# Designing a minibinder against dihydrofolate reductase

The target is dihydrofolate reductase from an Actinomycetota bacterium.

Target sequence: MKLSDIYDVNIILATDAKFGISLSGVIPWNISEDMQYFRVTTSTHGEDKQNILLMGRKTWEYMGRKSVLNGGRRILVITTHPERLPEGVLGARTVEEVGSILASLKDIHRVWVCGGRDIYNLFLSRGDYRMIYWNKIDADFGCDNRVFLMETAFICESSEFVVDKKTGKMVELLYYKTPVE

Starting minibinder: MSKLSKEEILKFLAKFAYEAALAFLGDPEKLEKYKEELWEQFKEEYPEVTKEEFDKLFKEVIEKVKKEQ

Predicted structure:
């Protein structure tokens, strides 16, 4: 059974021009507009509803250290060792367990799949999503960790030139989504 | 980390081919461009799959979706 048959499951990610998401376990860019887009998009919900951020353990640890997860969103971590998570962080070993946990929660608006690679590939290969939100940073950051994304399957809704704070370089940030239909 | 069998790799590929068919069955240029993009990324990750196997599977999935429509 797919979670997206019941819940509004969406994948959200940023990649470089080579479909890379990280280099040696860290994000090799720092682009304020991309982080703000993530924060606003994943925090938007209907009145009296909540959003769920679904991610792997390594992604959760990285984002927690960056304070990206501050903002009142409910976190669910997919990990083989959910018992090691601190109190207040929901954990599941399988997609089936994620489904059981979601059924125990009230008023879910959207479920946001936030990575990393194994979690992206899990949901992509199952077709377990309704929409993909993809921010492409049009430069090569030398990533060693990639996802499968076919640009032909997306509509570019807008773009802007932004500054990567790690290198000081100006790069183009393209905002892609899968078609609504 | 366990390695995927070739069969598991081909099932993974079939998922992308199925999504391409749902989106682009009526647009042969986009379907072909999607296929090219997929192959360029796939061959680097899964070198044990030949282009001939990739093409055959992609065609089979496209034909399956045509029959379902």
């Amino acid at each position: 059974m797919k979670l997206s048959d019941i819940y509004d499951v969406n994948i959200i990610l940023a990649t470089d021009a080579k479909f890379g998401i990280s280099l040696s376990g860290v994000i090799p860019w720092n682009i304020s507009e991309d982080m703000q887009y993530f924060r606003v998009t994943t925090s938007t919900h209907g009145e009296d509803k909540q959003n769920i951020l679904l991610m792997g353990r390594k992604t959760w640890e990285y984002m927690g250290r960056k304070s990206v997860l501050n903002g009142g969103r409910r976190i669910l971590v997919i990990t083989t060792h959910p018992e090691r998570l601190p109190e207040g962080v929901l954990g599941a070993r399988t997609v089936e367990e994620v489904g059981s946990i979601l059924a125990s929660l009230k008023d879910i608006h959207r479920v946001w799949v936030c990575g990393g690679r194994d979690i992206y590939n899990l949901f992509l290969s199952r077709g377990d999503y309704r929409m993909i939100y993809w921010n492409k940073i049009d430069a090569d950051f030398g990533c060693d960790n990639r996802v499968f994304l076919m640009e032909t399957a997306f509509i570019c809704e807008s773009s802007e030139f932004v500054v990567d704070k790690k290198t000081g370089k100006m790069v183009e940030l393209l905002y892609y989504k899968t078609p609504v239909e | 980390m366990s390695k995927l069998s070739k069969e598991e790799i081909l099932k993974f590929l079939a998922k992308f081919a199925y999504e391409a068919a749902l989106a682009f069955l009526g647009d042969p240029e986009k379907l072909e461009k999607y296929k090219e993009e997929l192959w360029e990324q796939f061959k680097e990750e899964y070198p044990e799959v030949t282009k001939e196997e990739f093409d055959k599977l992609f065609k089979e999935v496209i034909e399956k979706v045509k029959k379902e429509q």

All structures and effects on binding here are computational predictions, not measurements.

## 1. E37G

Problem: Is E37G, in the binder's second helix, predicted to help or harm binding?

Solution: It harms predicted binding severely. Binder Glu37 lies against target Met150, Glu151 and Thr152, hydrogen-bonding to the backbone of the latter two and to the Thr152 side chain. With glycine, the binder cannot be placed reliably. Losing those bonds probably removes an anchor, and glycine may also loosen the helix.

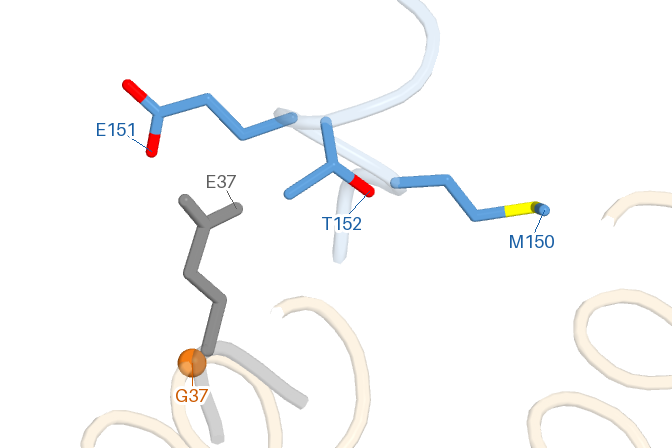
E37G beside target Met150, Glu151 and Thr152, with the old side chain gray, the new one orange and target residues blue. Dashes in these pictures mark polar contacts in a single prediction; the discussion ignores those that don't recur across predictions.

## 2. E45N

Problem: Is E45N, later in the same helix, expected to hurt binding?

Solution: Yes, predicted binding suffers greatly. Binder Glu45 forms a salt bridge with target Arg117 and rests against target Phe148. The asparagine variant has no dependable modelled arrangement. Shorter and uncharged, asparagine cannot replace the salt bridge, which may explain the loss.

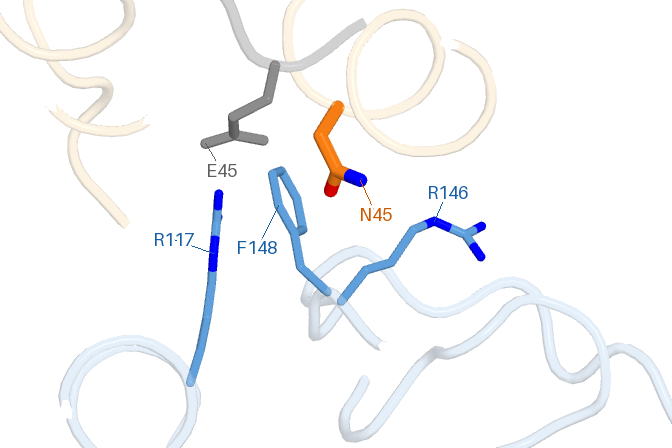
E45N with target Arg117, Arg146 and Phe148.

## 3. A23R

Problem: Is it correct that A23R, in the first helix, outperforms the running best in predicted binding?

Solution: Correct; it does, and the edit is carried forward. Binder Ala23 has no consistent target contact, whereas arginine reaches target Tyr129, lying against it and forming a hydrogen bond. This new attachment appears to outweigh the loss of the binder's Lys30 contact and Glu37 side-chain hydrogen bond with target Thr152.

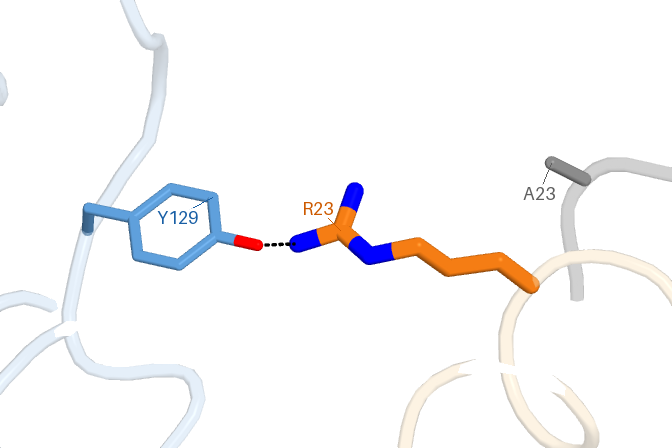
A23R with target Tyr129.

## 4. F12L

Problem: Should F12L, in the first helix, be considered a predicted gain in binding?

Solution: No, it is a large predicted loss. Binder Phe12 sits against target Asn121, Ser125 and Phe148, all of which leucine only grazes. In this setting, the smaller side chain seems to leave the patch underfilled. Binder Arg23 gains a hydrogen bond to the backbone of target Ala153, but the variant is dropped.

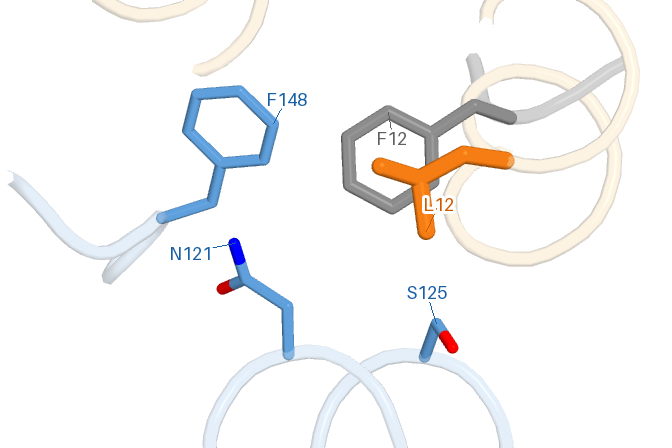
F12L with target Asn121, Ser125 and Phe148.

## 5. E19I and L38M

Problem: How would you describe the predicted impact of E19I in the first helix with L38M in the second?

Solution: Strongly negative, most likely. Binder position 19 still touches target Gly127, and position 38 still touches target Met150. Binder Glu37 regains its bond to target Thr152 but comes near target Glu151, a like charge. These contacts do not clearly explain the loss or show which edit causes it.

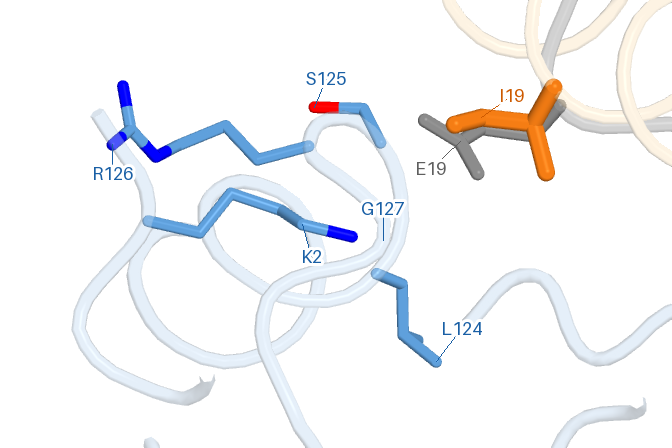
E19I with target Lys2 and the stretch from Leu124 to Gly127.

## 6. F12L and K15G

Problem: Do F12L and K15G, a turn apart in the first helix, help or harm predicted binding?

Solution: They help, and both join the running best. Binder Leu12 now settles against target Ser125, though it lacks phenylalanine's contacts with target Asn121 and Phe148. Binder Gly15 only brushes Ser125, where lysine rested. Since F12L alone fares badly, K15G makes the difference alongside leucine, perhaps by letting the helix approach more closely. K15G is not tested with Phe12.

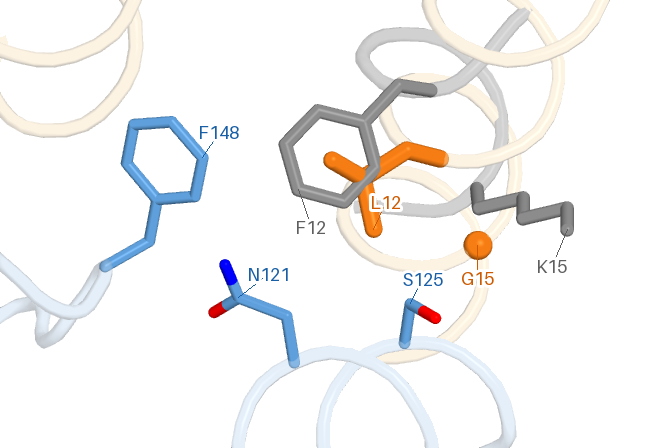
F12L and K15G with target Asn121, Ser125 and Phe148.

## 7. K30N and L38M

Problem: Are K30N and L38M, both in the second helix, expected to hurt binding?

Solution: No, the pair is essentially neutral in the prediction and is not kept. Binder Asn30 meets target Thr152 more fully than lysine does, while binder Lys33 loses that contact. Methionine, flexible and similar in size to leucine, preserves position 38's contact with target Met150. Its apparent tolerance suggests that E19I is the costlier edit in variant 5, though the backgrounds differ.

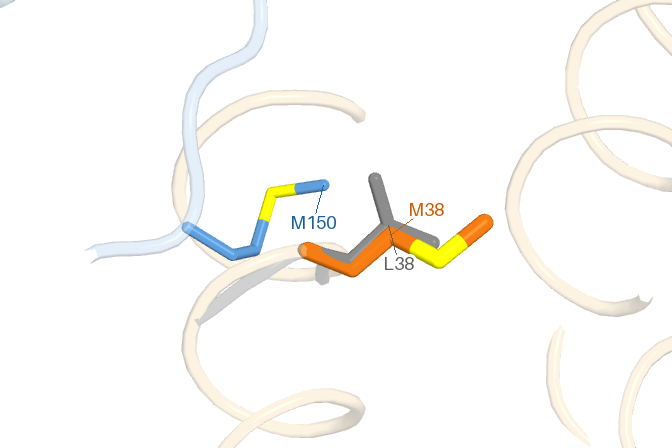
L38M with target Met150.

## 8. L38W

Problem: Is it correct that L38W outperforms the running best in predicted binding?

Solution: Incorrect; it falls far short. Binder Leu38 makes a hydrophobic contact with target Met150, and with tryptophan no trustworthy complex emerges. The site seems to accommodate leucine or methionine but not a bulky, rigid double ring.

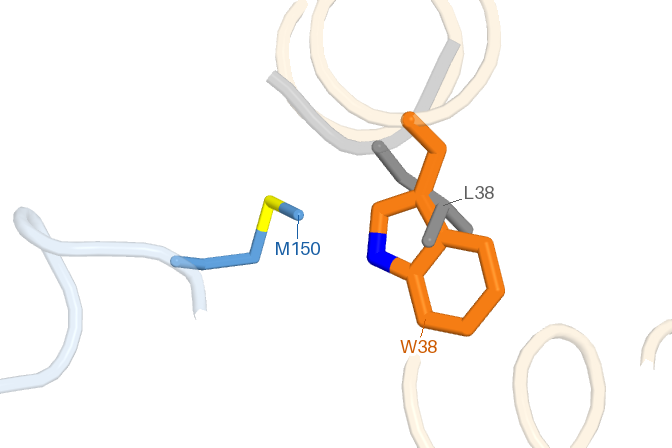
L38W with target Met150.

## 9. L57V

Problem: Should L57V, in the third helix, count as a predicted gain in binding?

Solution: No, predicted binding is about the same, and the running best stands. Neither leucine nor valine at binder position 57 contacts the target consistently, so this modest hydrophobic swap probably leaves the interface undisturbed.

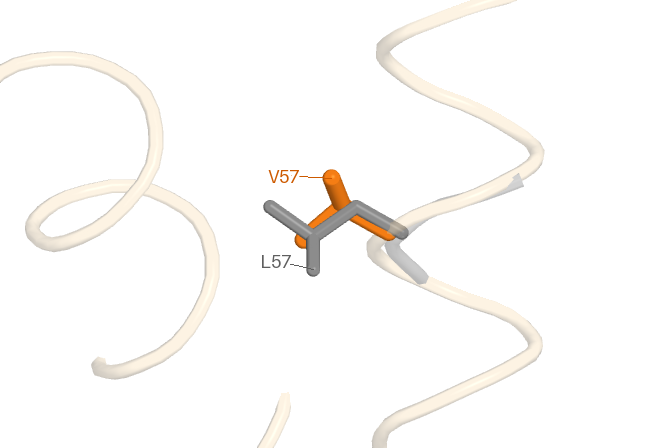
L57V, with no target residue near enough to draw.

## 10. L4K and E19Q

Problem: What is the predicted impact of L4K, in the binder's opening loop, together with E19Q?

Solution: Positive, most likely, and both are carried forward. Binder Gln19 keeps the contact with target Gly127 and adds a hydrogen bond to the backbone of target Ser125. Its amide can donate to a backbone carbonyl, which charged glutamate cannot. Binder Lys4 lightly touches target Asp118, where leucine made no lasting contact, and binder Glu37 recovers its hydrogen bond to the target Thr152 side chain. Either edit, or both, could account for the gain.

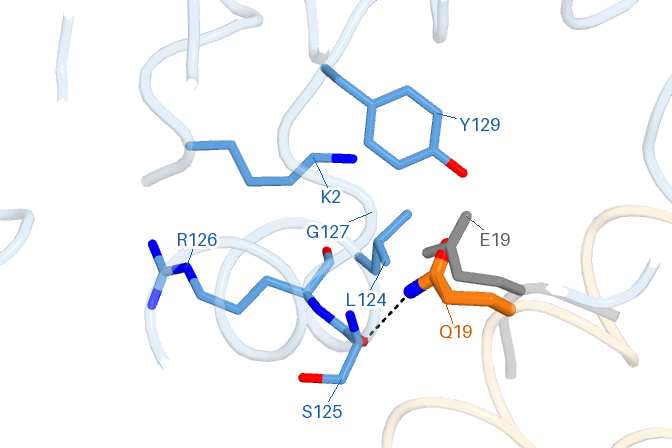
E19Q with target residues including Ser125, Gly127 and Tyr129.

## 11. Y34W and E37Y

Problem: Do Y34W and E37Y, in the second helix, help or harm predicted binding?

Solution: They harm it greatly. Binder Trp34 keeps tyrosine's contact with target Met150, but binder Tyr37 touches target Phe19 and makes none of glutamate's hydrogen bonds. The binder shifts, its Leu38 leaving Met150 and its Glu45 nearing the like-charged target Asp118. The lost bonds are a plausible cause, though neither edit is isolated.

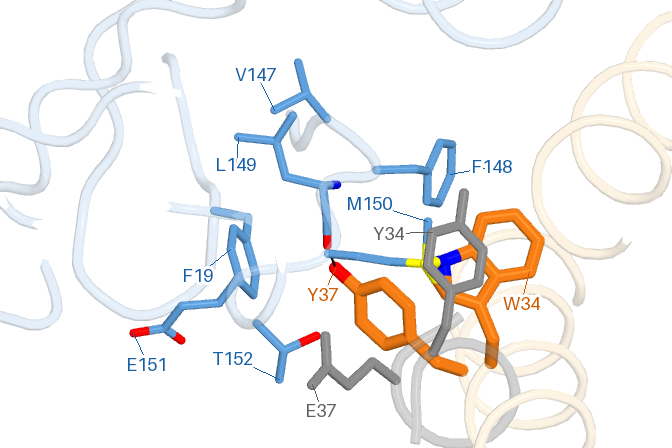
E37Y and Y34W with target Phe19 and the stretch from Val147 to Thr152.

## 12. R23M and Y34L

Problem: Are R23M, in the first helix, and Y34L, in the second, expected to hurt binding?

Solution: Yes, predicted binding suffers. Binder Met23 gives up arginine's hydrogen bond to target Tyr129 and lies against target Thr178 and Pro179. Binder Leu34 adds target Thr152 and Ala153 to tyrosine's Met150 contact, while binder Phe16 and Glu37 lose touch with Met150. The new packing apparently fails to repay these losses, but the blame cannot be divided between the edits.

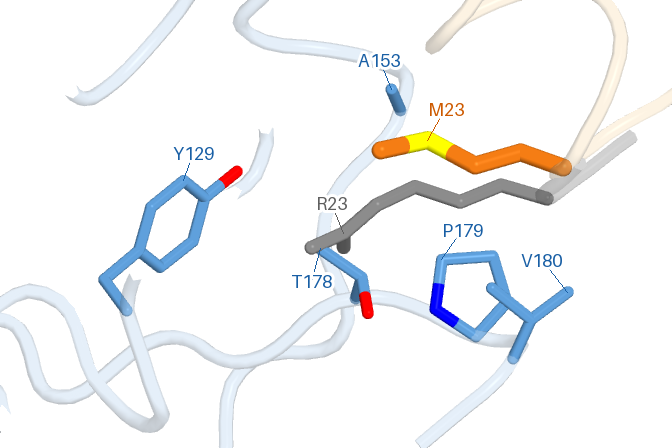
R23M with target residues including Tyr129, Thr178 and Pro179.

## 13. G15A

Problem: Is it correct that G15A, in the first helix, outperforms the running best in predicted binding?

Solution: Incorrect; it underperforms by a wide margin. Binder Ala15 presses against target Ser125, which glycine only skims. Meanwhile, binder Leu12 loses target Asn121, and binder Phe24 and Lys30 lose target Thr152. Although alanine usually favors helices, with Leu12 present even a methyl group may hold this helix away from the target.

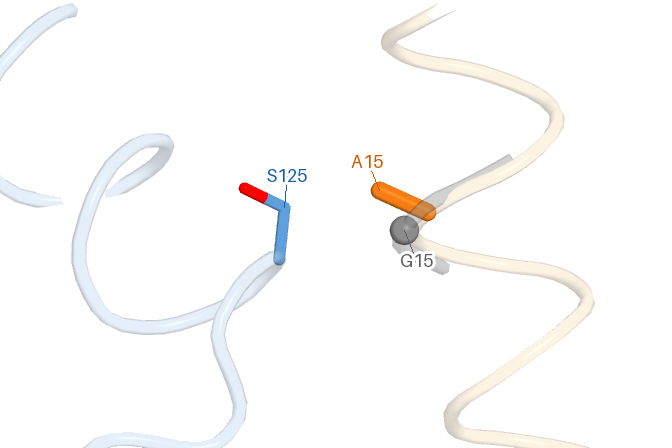
G15A with target Ser125.

## 14. F16Q and Q41W

Problem: Should F16Q, in the first helix, with Q41W, in the second, count as a predicted gain in binding?

Solution: No, predicted binding drops sharply. Binder Phe16 nestles among target Leu124, Ser125, Phe148 and Met150. Binder Gln41 touches target Phe19 and Phe148 and hydrogen-bonds to the backbone of target Leu149. The variant yields no reliable binding position. A polar group in a mostly hydrophobic patch, or a bulky ring replacing a well-placed amide, could each be responsible.

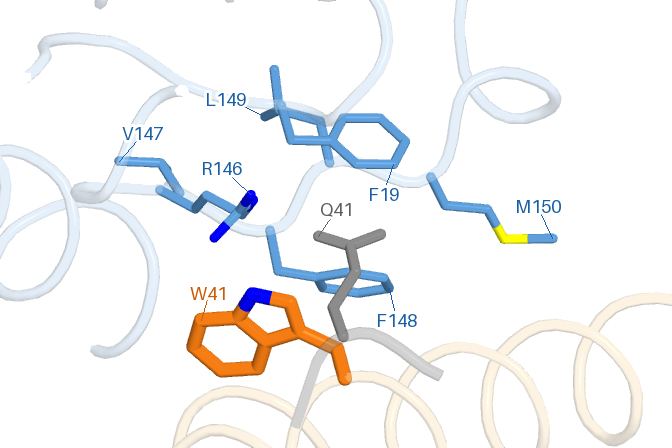
Q41W with target Phe19 and the stretch from Arg146 to Met150.

## 15. G15E and Q19R

Problem: How would you describe the predicted impact of G15E and Q19R, both in the first helix?

Solution: Very negative, most likely. Binder Glu15 contacts target Ser125 and Arg126, where glycine hardly reaches Ser125. Binder Arg19 trades the Ser125 backbone bond for bonds to the target's Gly127 backbone and Tyr129, but approaches the positive target Lys2. Binder Leu12 and Phe16 lose target Asn121 and Leu124, respectively. Crowding at position 15 would fit the G15A result, and charge repulsion may contribute.

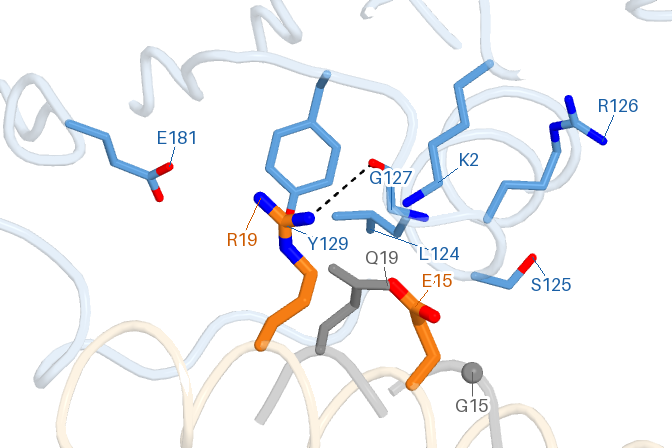
Q19R and G15E with target residues including Lys2, Ser125, Arg126, Gly127 and Tyr129.

## 16. E37A

Problem: Does E37A, in the second helix, help or harm predicted binding?

Solution: It harms it badly. Binder Ala37 touches target Phe148 but loses glutamate's contact with target Met150 and its bonds to target Glu151 and Thr152. Binder Phe16 and Phe24 also lose Met150 and Thr152, respectively. Alanine suits helices, so the failures with glycine, tyrosine and alanine point to a shared cause in the missing carboxylate bonds.

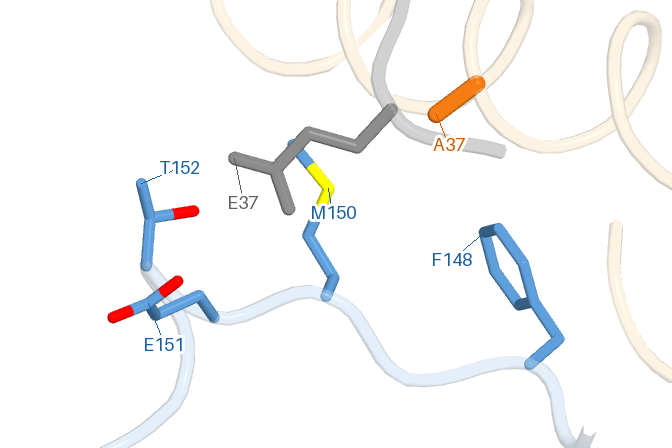
E37A with target Phe148, Met150, Glu151 and Thr152.

## What the predictions favor

The overall best is variant 10, carrying L4K, F12L, K15G, E19Q and A23R. It has a confidently modelled interface and is predicted to bind far better than the start.

Final sequence: MSKKSKEEILKLLAGFAYQAALRFLGDPEKLEKYKEELWEQFKEEYPEVTKEEFDKLFKEVIEKVKKEQ

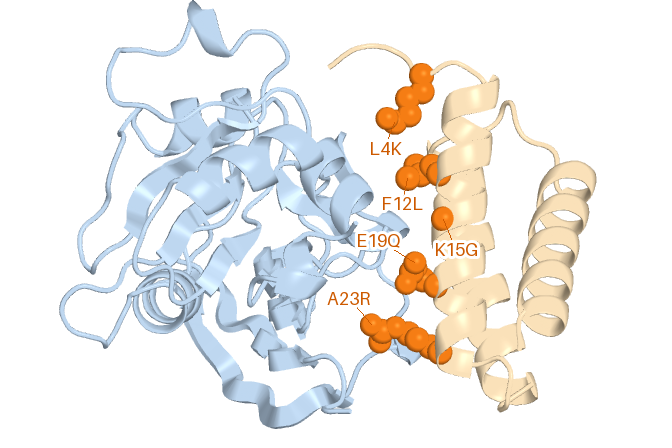
The final complex, with the target pale blue, the binder pale orange and side chains that differ from the start as orange spheres.

The predictions favor a hydrophobic center over target Phe148 and Met150, supplied by binder Phe16, Tyr34, Leu38, Phe42 and Tyr46, with Phe24 beside target Thr152 and Ala153. Position 38 suits a medium-sized hydrophobic side chain.

Polar anchors surround this center. The clearest evidence supports binder Glu37 for the target backbone at Glu151 and Thr152, Glu45 for target Arg117, and Arg23 for target Tyr129. Binder Gln19 and Gln41 offer amides to the target backbone at Ser125 and Leu149, though neither is tested alone. Near target Ser125, binder Leu12 is favored when paired with Gly15.

The predictions argue against removing either anchoring glutamate, putting tryptophan at binder position 38, or giving position 15 a side chain alongside Leu12. More tentatively, they discourage a polar residue at position 16, bulk at 41, and isoleucine or arginine at 19.